# A nanobody against a bacterial SMI1/KNR4 family protein

Let's begin with the starting design, a 122-residue nanobody, and how it sits on its target, a bacterial SMI1/KNR4 family protein.

Here is the target: MNKVELKQLLISSGVPKDLFSLDGGLPNESLCLNNADGIWEVYYSERGMKSQLQKFTSEEEACNYFYKNVLELLS

And here is the starting binder: DVQLVESGGGLVQPGGSLRLSCAASGFTFSDYALGWFRQAPGKEREFIGAISAKRGYTFYAVSEKGRFTISRDNSKNTLYLQMNSLRPEDTAVYYCAAGRYVFTLSEDYYYWGQGTLVTVSS

Modelled complex:
Amino acid sequence: MNKVELKQLLISSGVPKDLFSLDGGLPNESLCLNNADGIWEVYYSERGMKSQLQKFTSEEEACNYFYKNVLELLS
Amino acid sequence: DVQLVESGGGLVQPGGSLRLSCAASGFTFSDYALGWFRQAPGKEREFIGAISAKRGYTFYAVSEKGRFTISRDNSKNTLYLQMNSLRPEDTAVYYCAAGRYVFTLSEDYYYWGQGTLVTVSS
């Protein structure tokens, strides 16, 4: 899926809004998706720091990985 | 047969406290995320909060910030809602529900209780 589809899925599934950011940053206790010059990043943000950072060149792989990790946090 | 049975509802004065329980049977309680919802007369069912199965992750609706606490006791197959600083607008039927994930929409939950009435009035 792409980022637009990911956002729609997160909202339509009722995922808590404070759990995630699709615009990167260092929010408190959130799973984050970011793109920096064509490199997609997925990480957990806590205490002003990125943890478990994973990088992807494919938007589809990054968004699928992101959603899988959201579900794991919520199960 | 799956059952969720809420209890602990009743009449309470504004500013008071009340603890609701939800007793579960007929499924493996520890595998489910659990949530609390409420419905006031003439309103849609409203999400209050939920707790995950694996890590006990809790999420609360912003409107309930700091007044309500969700906990679970897997040894007793029981979900709890501690409500403090109660207000007349908290008057509603309170429901517990079981699903796979801590989601905020009622359609995401598989099993539901029949509800317990909480009335906050002088």
């Amino acid at each position: 899926m792409n980022k637009v589809e990911l956002k729609q899925l997160l909202i339509s599934s009722g995922v808590p809004k404070d759990l995630f950011s699709l615009d990167g940053g260092l929010p408190n206790e959130s799973l984050c998706l970011n793109n920096a010059d064509g490199i997609w990043e997925v990480y957990y943000s806590e205490r002003g720091m990125k943890s478990q950072l994973q990088k992807f060149t494919s938007e589809e792989e990054a968004c699928n990985y992101f959603y899988k990790n959201v579900l794991e946090l919520l199960s | 047969d799956v059952q969720l049975v809420e209890s602990g509802g009743g009449l309470v004065q504004p500013g008071g406290s009340l603890r609701l329980s939800c007793a579960a049977s007929g499924f493996t309680f520890s595998d489910y995320a659990l949530g609390w919802f409420r419905q006031a007369p003439g309103k849609e069912r409203e999400f209050i909060g939920a707790i995950s199965a694996k890590r006990g992750y809790t999420f609360y609706a912003v409107s309930e910030k700091g007044r309500f606490t969700i906990s679970r006791d897997n040894s007793k197959n029981t979900l709890y809602l501690q409500m403090n600083s109660l207000r007349p607008e908290d008057t509603a039927v309170y429901y517990c529900a079981a699903g796979r994930y801590v989601f905020t929409l009622s359609e995401d939950y598989y099993y539901w209780g029949q509800g317990t009435l909480v009335t906050v009035s002088s």

Nothing here is measured in a lab: the structures and the effect of every mutation come from computational prediction. Numbering is sequential along each chain and follows no antibody scheme.

Two binder loops make the interface. In CDR2, Lys54 and Arg55 form salt bridges with the target's Glu72, and Lys54 also makes a backbone hydrogen bond with target Ser75. The binder's Tyr57 lies against target Leu19 and Leu74, and its Phe59 rests on target Pro16.

In CDR3, Tyr101 through Leu105 span the target's C-terminal end and the stretch from its Ser13 to Pro16. We compare each mutant with the current lead, the best design up to that point.

## The CDR3 contact strip

We start with T104L, which gives a large loss in predicted affinity. The binder's Thr104 hydrogen-bonds to the backbone of target Gly14 through both its main chain and its side chain, and leans on target Pro16. With leucine, the binder cannot be placed reliably. Leucine is bigger and has no hydroxyl, so it probably fits poorly against that exposed backbone.

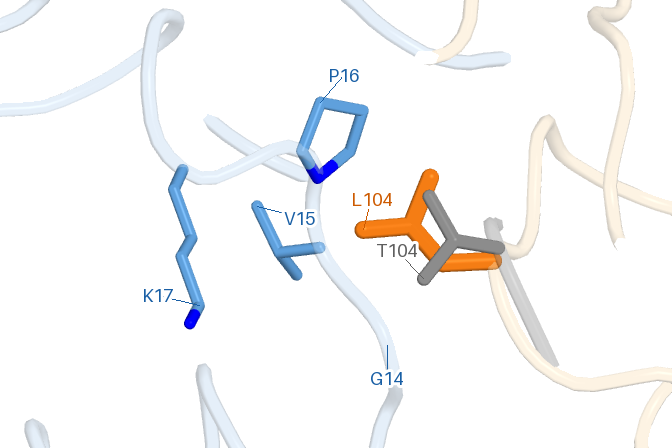
T104L laid onto the earlier design's pose, with the old side chain gray, the new one orange and target residues, including Gly14 and Pro16, blue. In every panel, a dashed line is a polar contact in that particular model; only those that persist from model to model count as bonds in the text.

Binding-wise, the V102M mutant is predicted to be impaired. Methionine keeps valine's backbone hydrogen bond and packing with target Leu74, but the binder's Tyr57 loses touch with that leucine. A longer, more flexible side chain may disturb the packing around it.

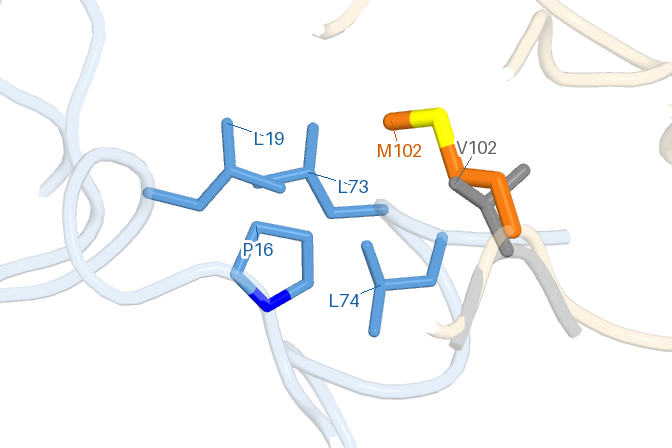
V102M beside target Pro16, Leu19, Leu73 and Leu74.

Against the current lead, Y101W likely loses on binding, and by a wide margin. The binder's Tyr101 lies across target Leu71, Leu74 and Ser75, whereas the tryptophan mutant yields no trustworthy arrangement of the complex. Both residues are aromatic, so the trouble may be the larger ring system or the missing hydroxyl.

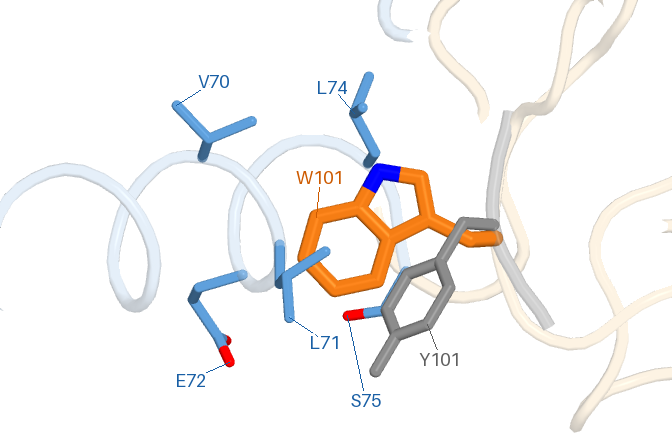
Y101W laid onto the earlier design's pose, near target Leu71, Leu74 and Ser75.

In silico, the F103Y mutant's affinity declines steeply relative to the current lead. The binder's Phe103 nestles among target Ser13, Gly14, Val15, Leu71 and Leu74. Add a hydroxyl and the binding mode becomes uncertain, which suggests there is little room at the tip of that ring.

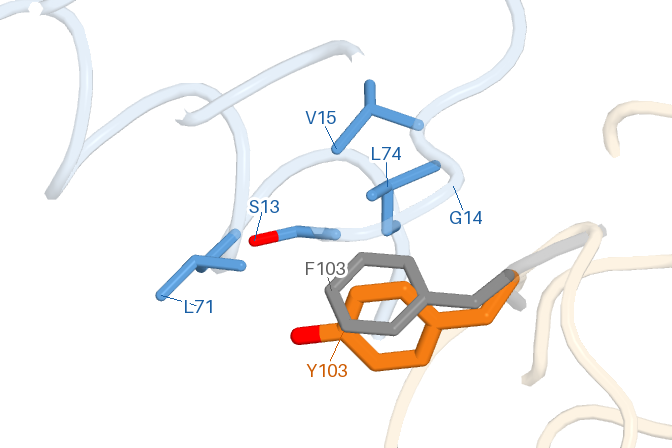
F103Y among target Ser13, Gly14, Val15, Leu71 and Leu74.

For L105D, the computed effect on binding is strongly unfavorable. The binder's Leu105 covers target Gly14, and with aspartate no convincing complex emerges. Glycine offers only backbone, and a short, negatively charged side chain may be costly so close to carbonyl oxygens.

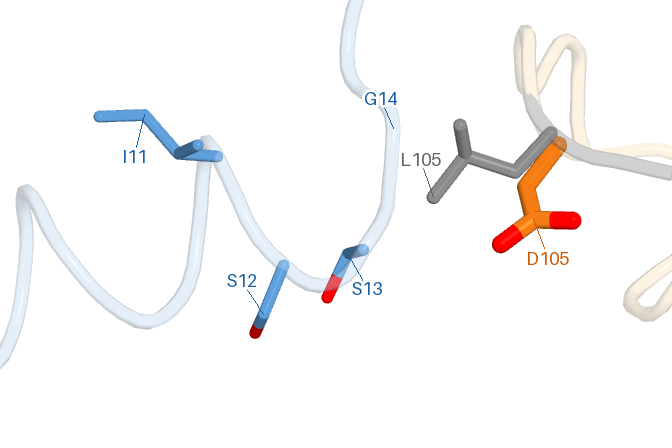
L105D next to target Ile11 through Gly14.

The V102W mutant brings a large loss in predicted affinity. Where the binder's valine sits against target Leu74 and bonds to its backbone, tryptophan leaves us without a dependable structure. Taken with methionine, that hints at a size limit. Our current lead is still the starting design.

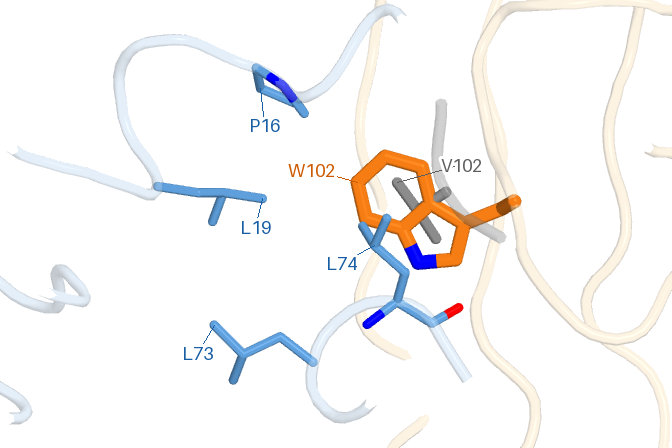
V102W with target Pro16, Leu19, Leu73 and Leu74.

## CDR2 and the edges of the site

Now take Y57R, whose modelled binding is improved. The binder's Tyr57 lies on target Leu19 and Leu74. Arginine reaches elsewhere, resting against target Glu29 and hydrogen-bonding to its backbone and to target Tyr44. Notice that the bond is to the glutamate's backbone, so we shouldn't read this as a salt bridge.

Meanwhile, the binder's Phe59 takes over target Leu19 and Leu74, and its Thr104 settles against target Gly14. The benefit plausibly comes from adding polar contacts while the leucines stay covered. We carry Y57R forward.

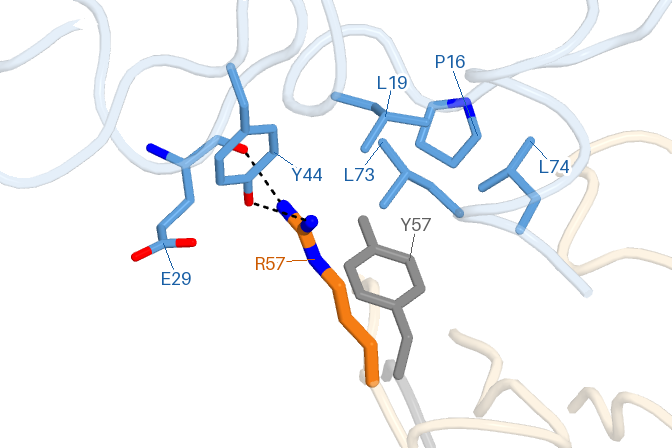
Y57R with target Leu19, Glu29, Tyr44 and Leu74.

Against this new lead, L105K likely ties on binding. Lysine keeps leucine's contact with target Gly14 and also touches target Ser12. Its long aliphatic stem may stand in for leucine in a way aspartate cannot. With no clear advantage, we keep leucine.

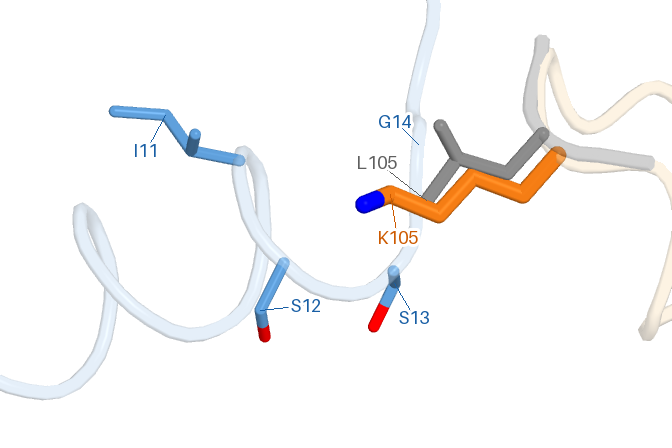
L105K alongside target Ser12 and Gly14.

In silico, the A53L mutant's affinity falls far below the current lead's. The binder's Ala53 only grazes target Ser75, while leucine presses against it. That added contact doesn't explain the drop, though bulk may be awkward beside the target's chain end.

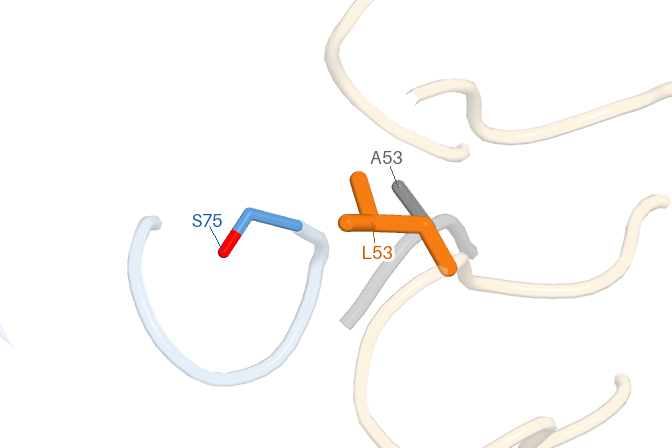
A53L facing target Ser75.

## Around the target's Gly14 loop and C-terminus

For F103S, the predicted effect on binding is favorable. The binder gives up phenylalanine's packing against target Ser13, Gly14, Val15, Leu71 and Leu74, and serine merely brushes Ser13 and Gly14.

So why is it preferred? Look at the rest of the binder: Ala53 gains a backbone hydrogen bond with target Ser75, and Val102 now reaches target Pro16. Removing the ring may let both loops seat more closely, which also fits the poor result for the larger tyrosine. F103S joins Y57R in the current lead.

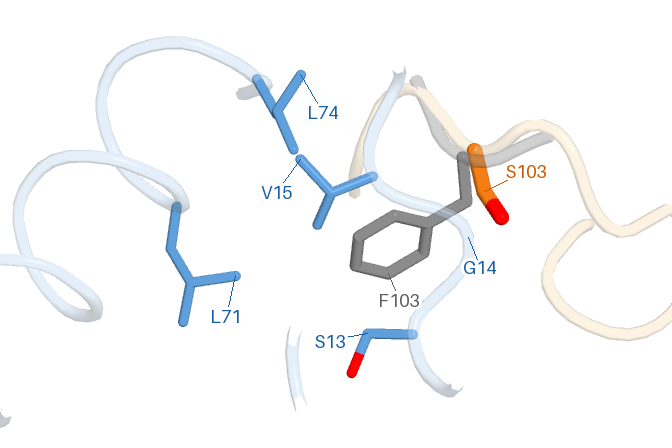
F103S with target Ser13, Gly14, Val15, Leu71 and Leu74.

The A53N mutant gives a loss in predicted affinity. Asparagine loses alanine's backbone hydrogen bond and hardly meets target Ser75. The binder's Ser52 and Arg55 pick up contacts with target Ser75 and Leu73, respectively. But its Lys54 loses the salt bridge to target Glu72, its Phe59 leaves target Leu74, and its Tyr101 leaves target Leu71. As with leucine, a larger residue here seems hard to accommodate.

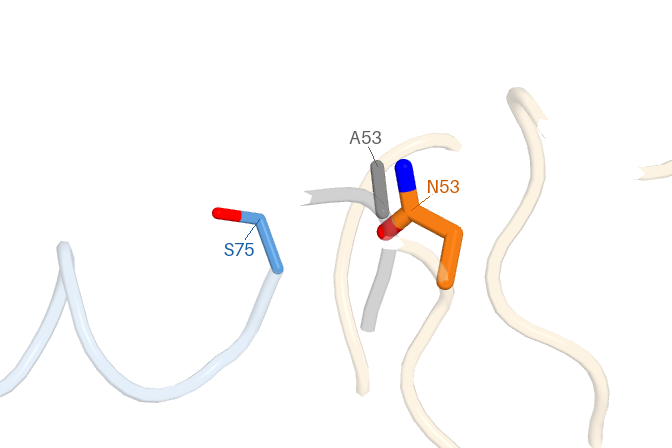
A53N beside target Ser75.

We return to L105K, now with Ser103 in the binder, and binding is predicted to be essentially unchanged. Lysine again preserves the contact with target Gly14 and lies against target Ser12, this time also hydrogen-bonding to its backbone. Such a bond may do little more than replace one with water. Leucine stays.

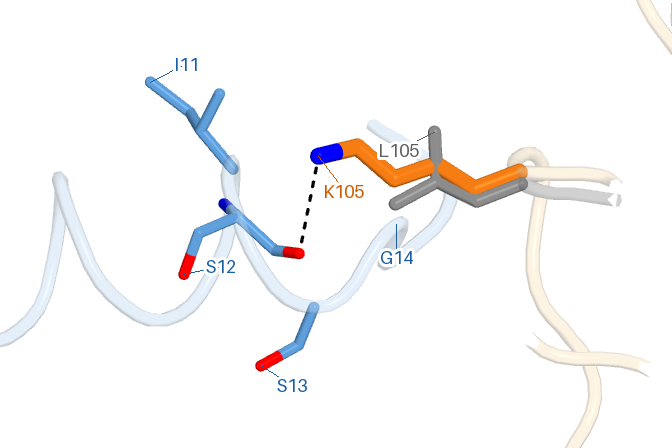
L105K near target Ile11, Ser12, Ser13 and Gly14.

Against the current lead, Y101W likely loses on binding here too. This time we have a structure to read: tryptophan keeps tyrosine's contact with target Leu74 but lets go of Leu71 and Ser75. The penalty is milder than before, yet tyrosine still appears to match this surface better.

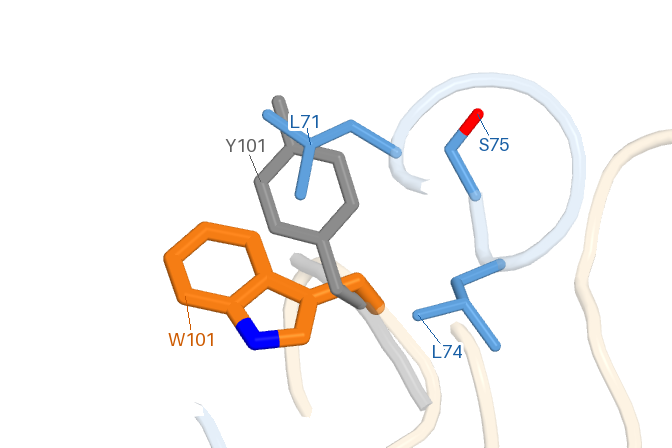
Y101W against target Leu71, Leu74 and Ser75.

## The hydrophobic patch and its surroundings

In silico, the F59R mutant's affinity drops sharply from the current lead's. The binder's Phe59 covers target Pro16, Leu19 and Leu74, and with arginine the complex has no well-defined arrangement. A charged group is presumably a poor replacement for a ring on this nonpolar patch.

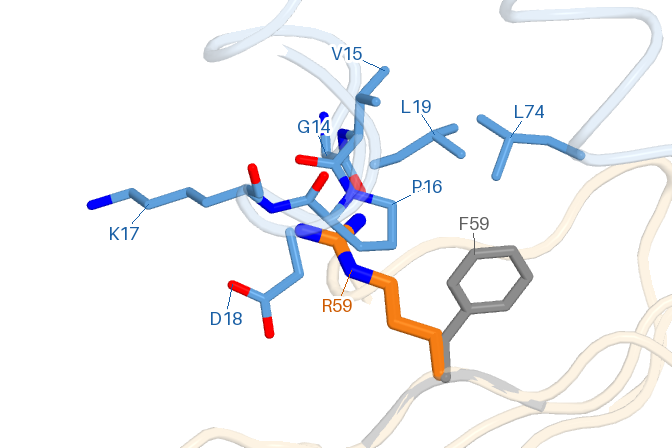
F59R laid onto the earlier design's pose, near target Pro16, Leu19 and Leu74.

For V102A, the modelled effect on binding is unfavorable. Alanine retains the backbone hydrogen bond to target Leu74 but loses valine's packing against Pro16 and Leu74. The binder's Ala53 also loses its bond to target Ser75. So a side chain at position 102 can apparently be too small as well as too large.

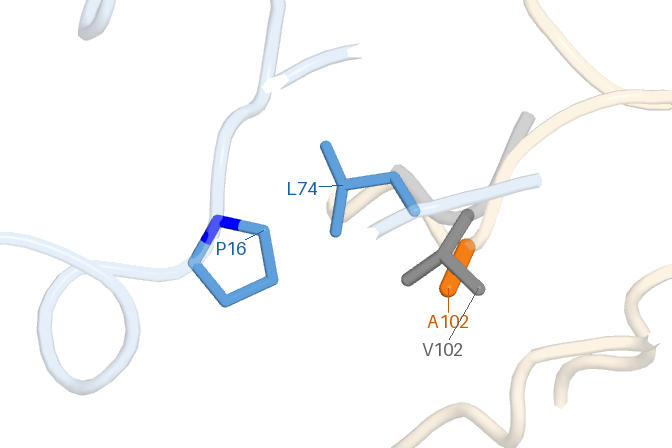
V102A with target Pro16 and Leu74.

The F59E mutant shows a large loss in predicted affinity. With glutamate replacing the ring over target Pro16, Leu19 and Leu74, the binder finds no reliable placement. Both charges fare badly here, which points to the loss of nonpolar cover as the likely cause.

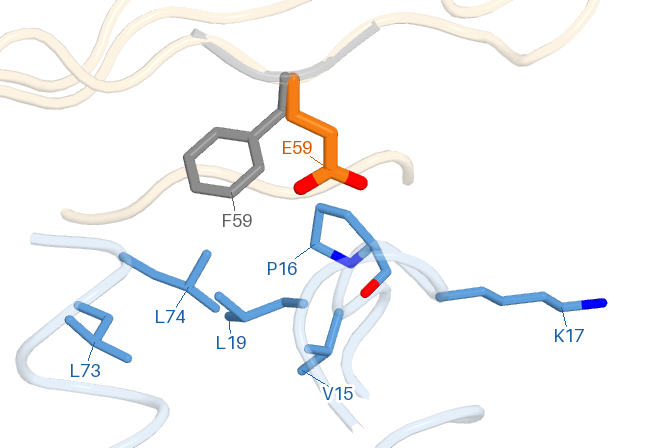
F59E laid onto the earlier design's pose, beside target Pro16, Leu19 and Leu74.

Binding-wise, the D108G mutant is predicted to be improved. The binder's Asp108, in CDR3, only skims target Ser13, and glycine makes no consistent contact with the target. The contacts don't explain this result. Removing a charge or freeing the loop's backbone might help, but that is conjecture. We carry D108G forward.

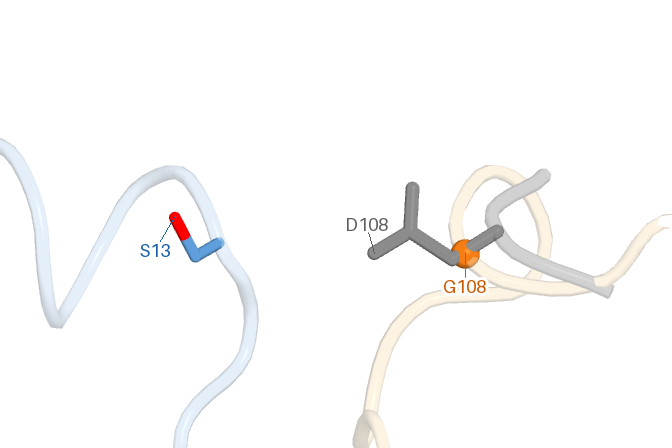
D108G near target Ser13.

Against that lead, V102L likely loses on binding. Leucine keeps valine's packing with target Pro16 and Leu74, along with the backbone hydrogen bond. However, the binder's Phe59 trades target Leu74 for Asp18. Even one extra carbon may be enough to nudge the neighboring ring partly off its patch.

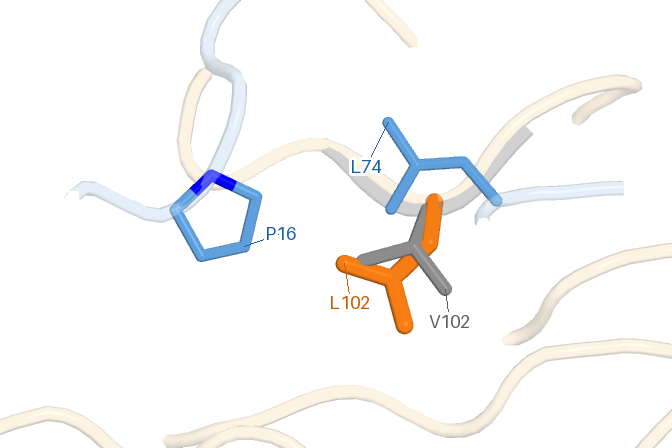
V102L beside target Pro16 and Leu74.

In silico, the F59T mutant's affinity declines greatly relative to the current lead. Threonine still touches target Pro16 and adds a hydrogen bond to target Asp18, but it loses phenylalanine's reach to Leu19 and Leu74. The polar bond seemingly cannot make up for leaving those leucines.

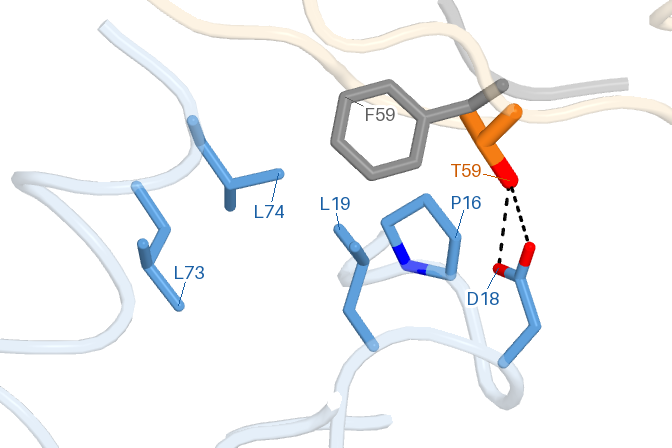
F59T with target Pro16, Asp18, Leu19 and Leu74.

## The whole interface

The best design of the series carries Y57R, F103S and D108G. Its predicted binding is far better than the starting design's, and its interface is modelled with confidence.

Here is its sequence: DVQLVESGGGLVQPGGSLRLSCAASGFTFSDYALGWFRQAPGKEREFIGAISAKRGRTFYAVSEKGRFTISRDNSKNTLYLQMNSLRPEDTAVYYCAAGRYVSTLSEGYYYWGQGTLVTVSS

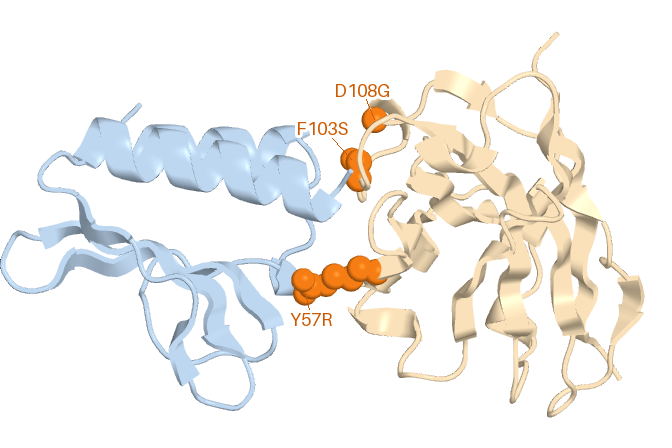
The whole final complex, with the target pale blue, the binder pale orange and the side chains that differ from the start as orange spheres.

So what does this target want from a binder? The predictions favor nonpolar cover for its Pro16, Leu19, Leu71 and Leu74. On the binder, that means a phenyl ring at 59, tyrosine at 101 and a compact, branched valine at 102.

Around that patch, they favor close hydrogen bonding to the target's backbone. The binder's Ala53 and Lys54 pair with target Ser75, its Val102 with target Leu74, and its Thr104 with target Gly14. In the final model, its small Ser103 also bonds to the backbone of target Ser13. Longer side chains serve the edges: binder Lys54 forms a salt bridge with target Glu72, and binder Arg57 reaches target Glu29 and Tyr44. Binder position 105 accepts leucine or lysine, and 108 does better as glycine than as aspartate.

The predictions argue against extra bulk at binder positions 53 and 101 through 104, against shrinking 102 to alanine, against charged or small polar residues at 59, and against aspartate at 105. Overall, they favor a binder that covers the hydrophobic patch and stays compact wherever the two backbones meet.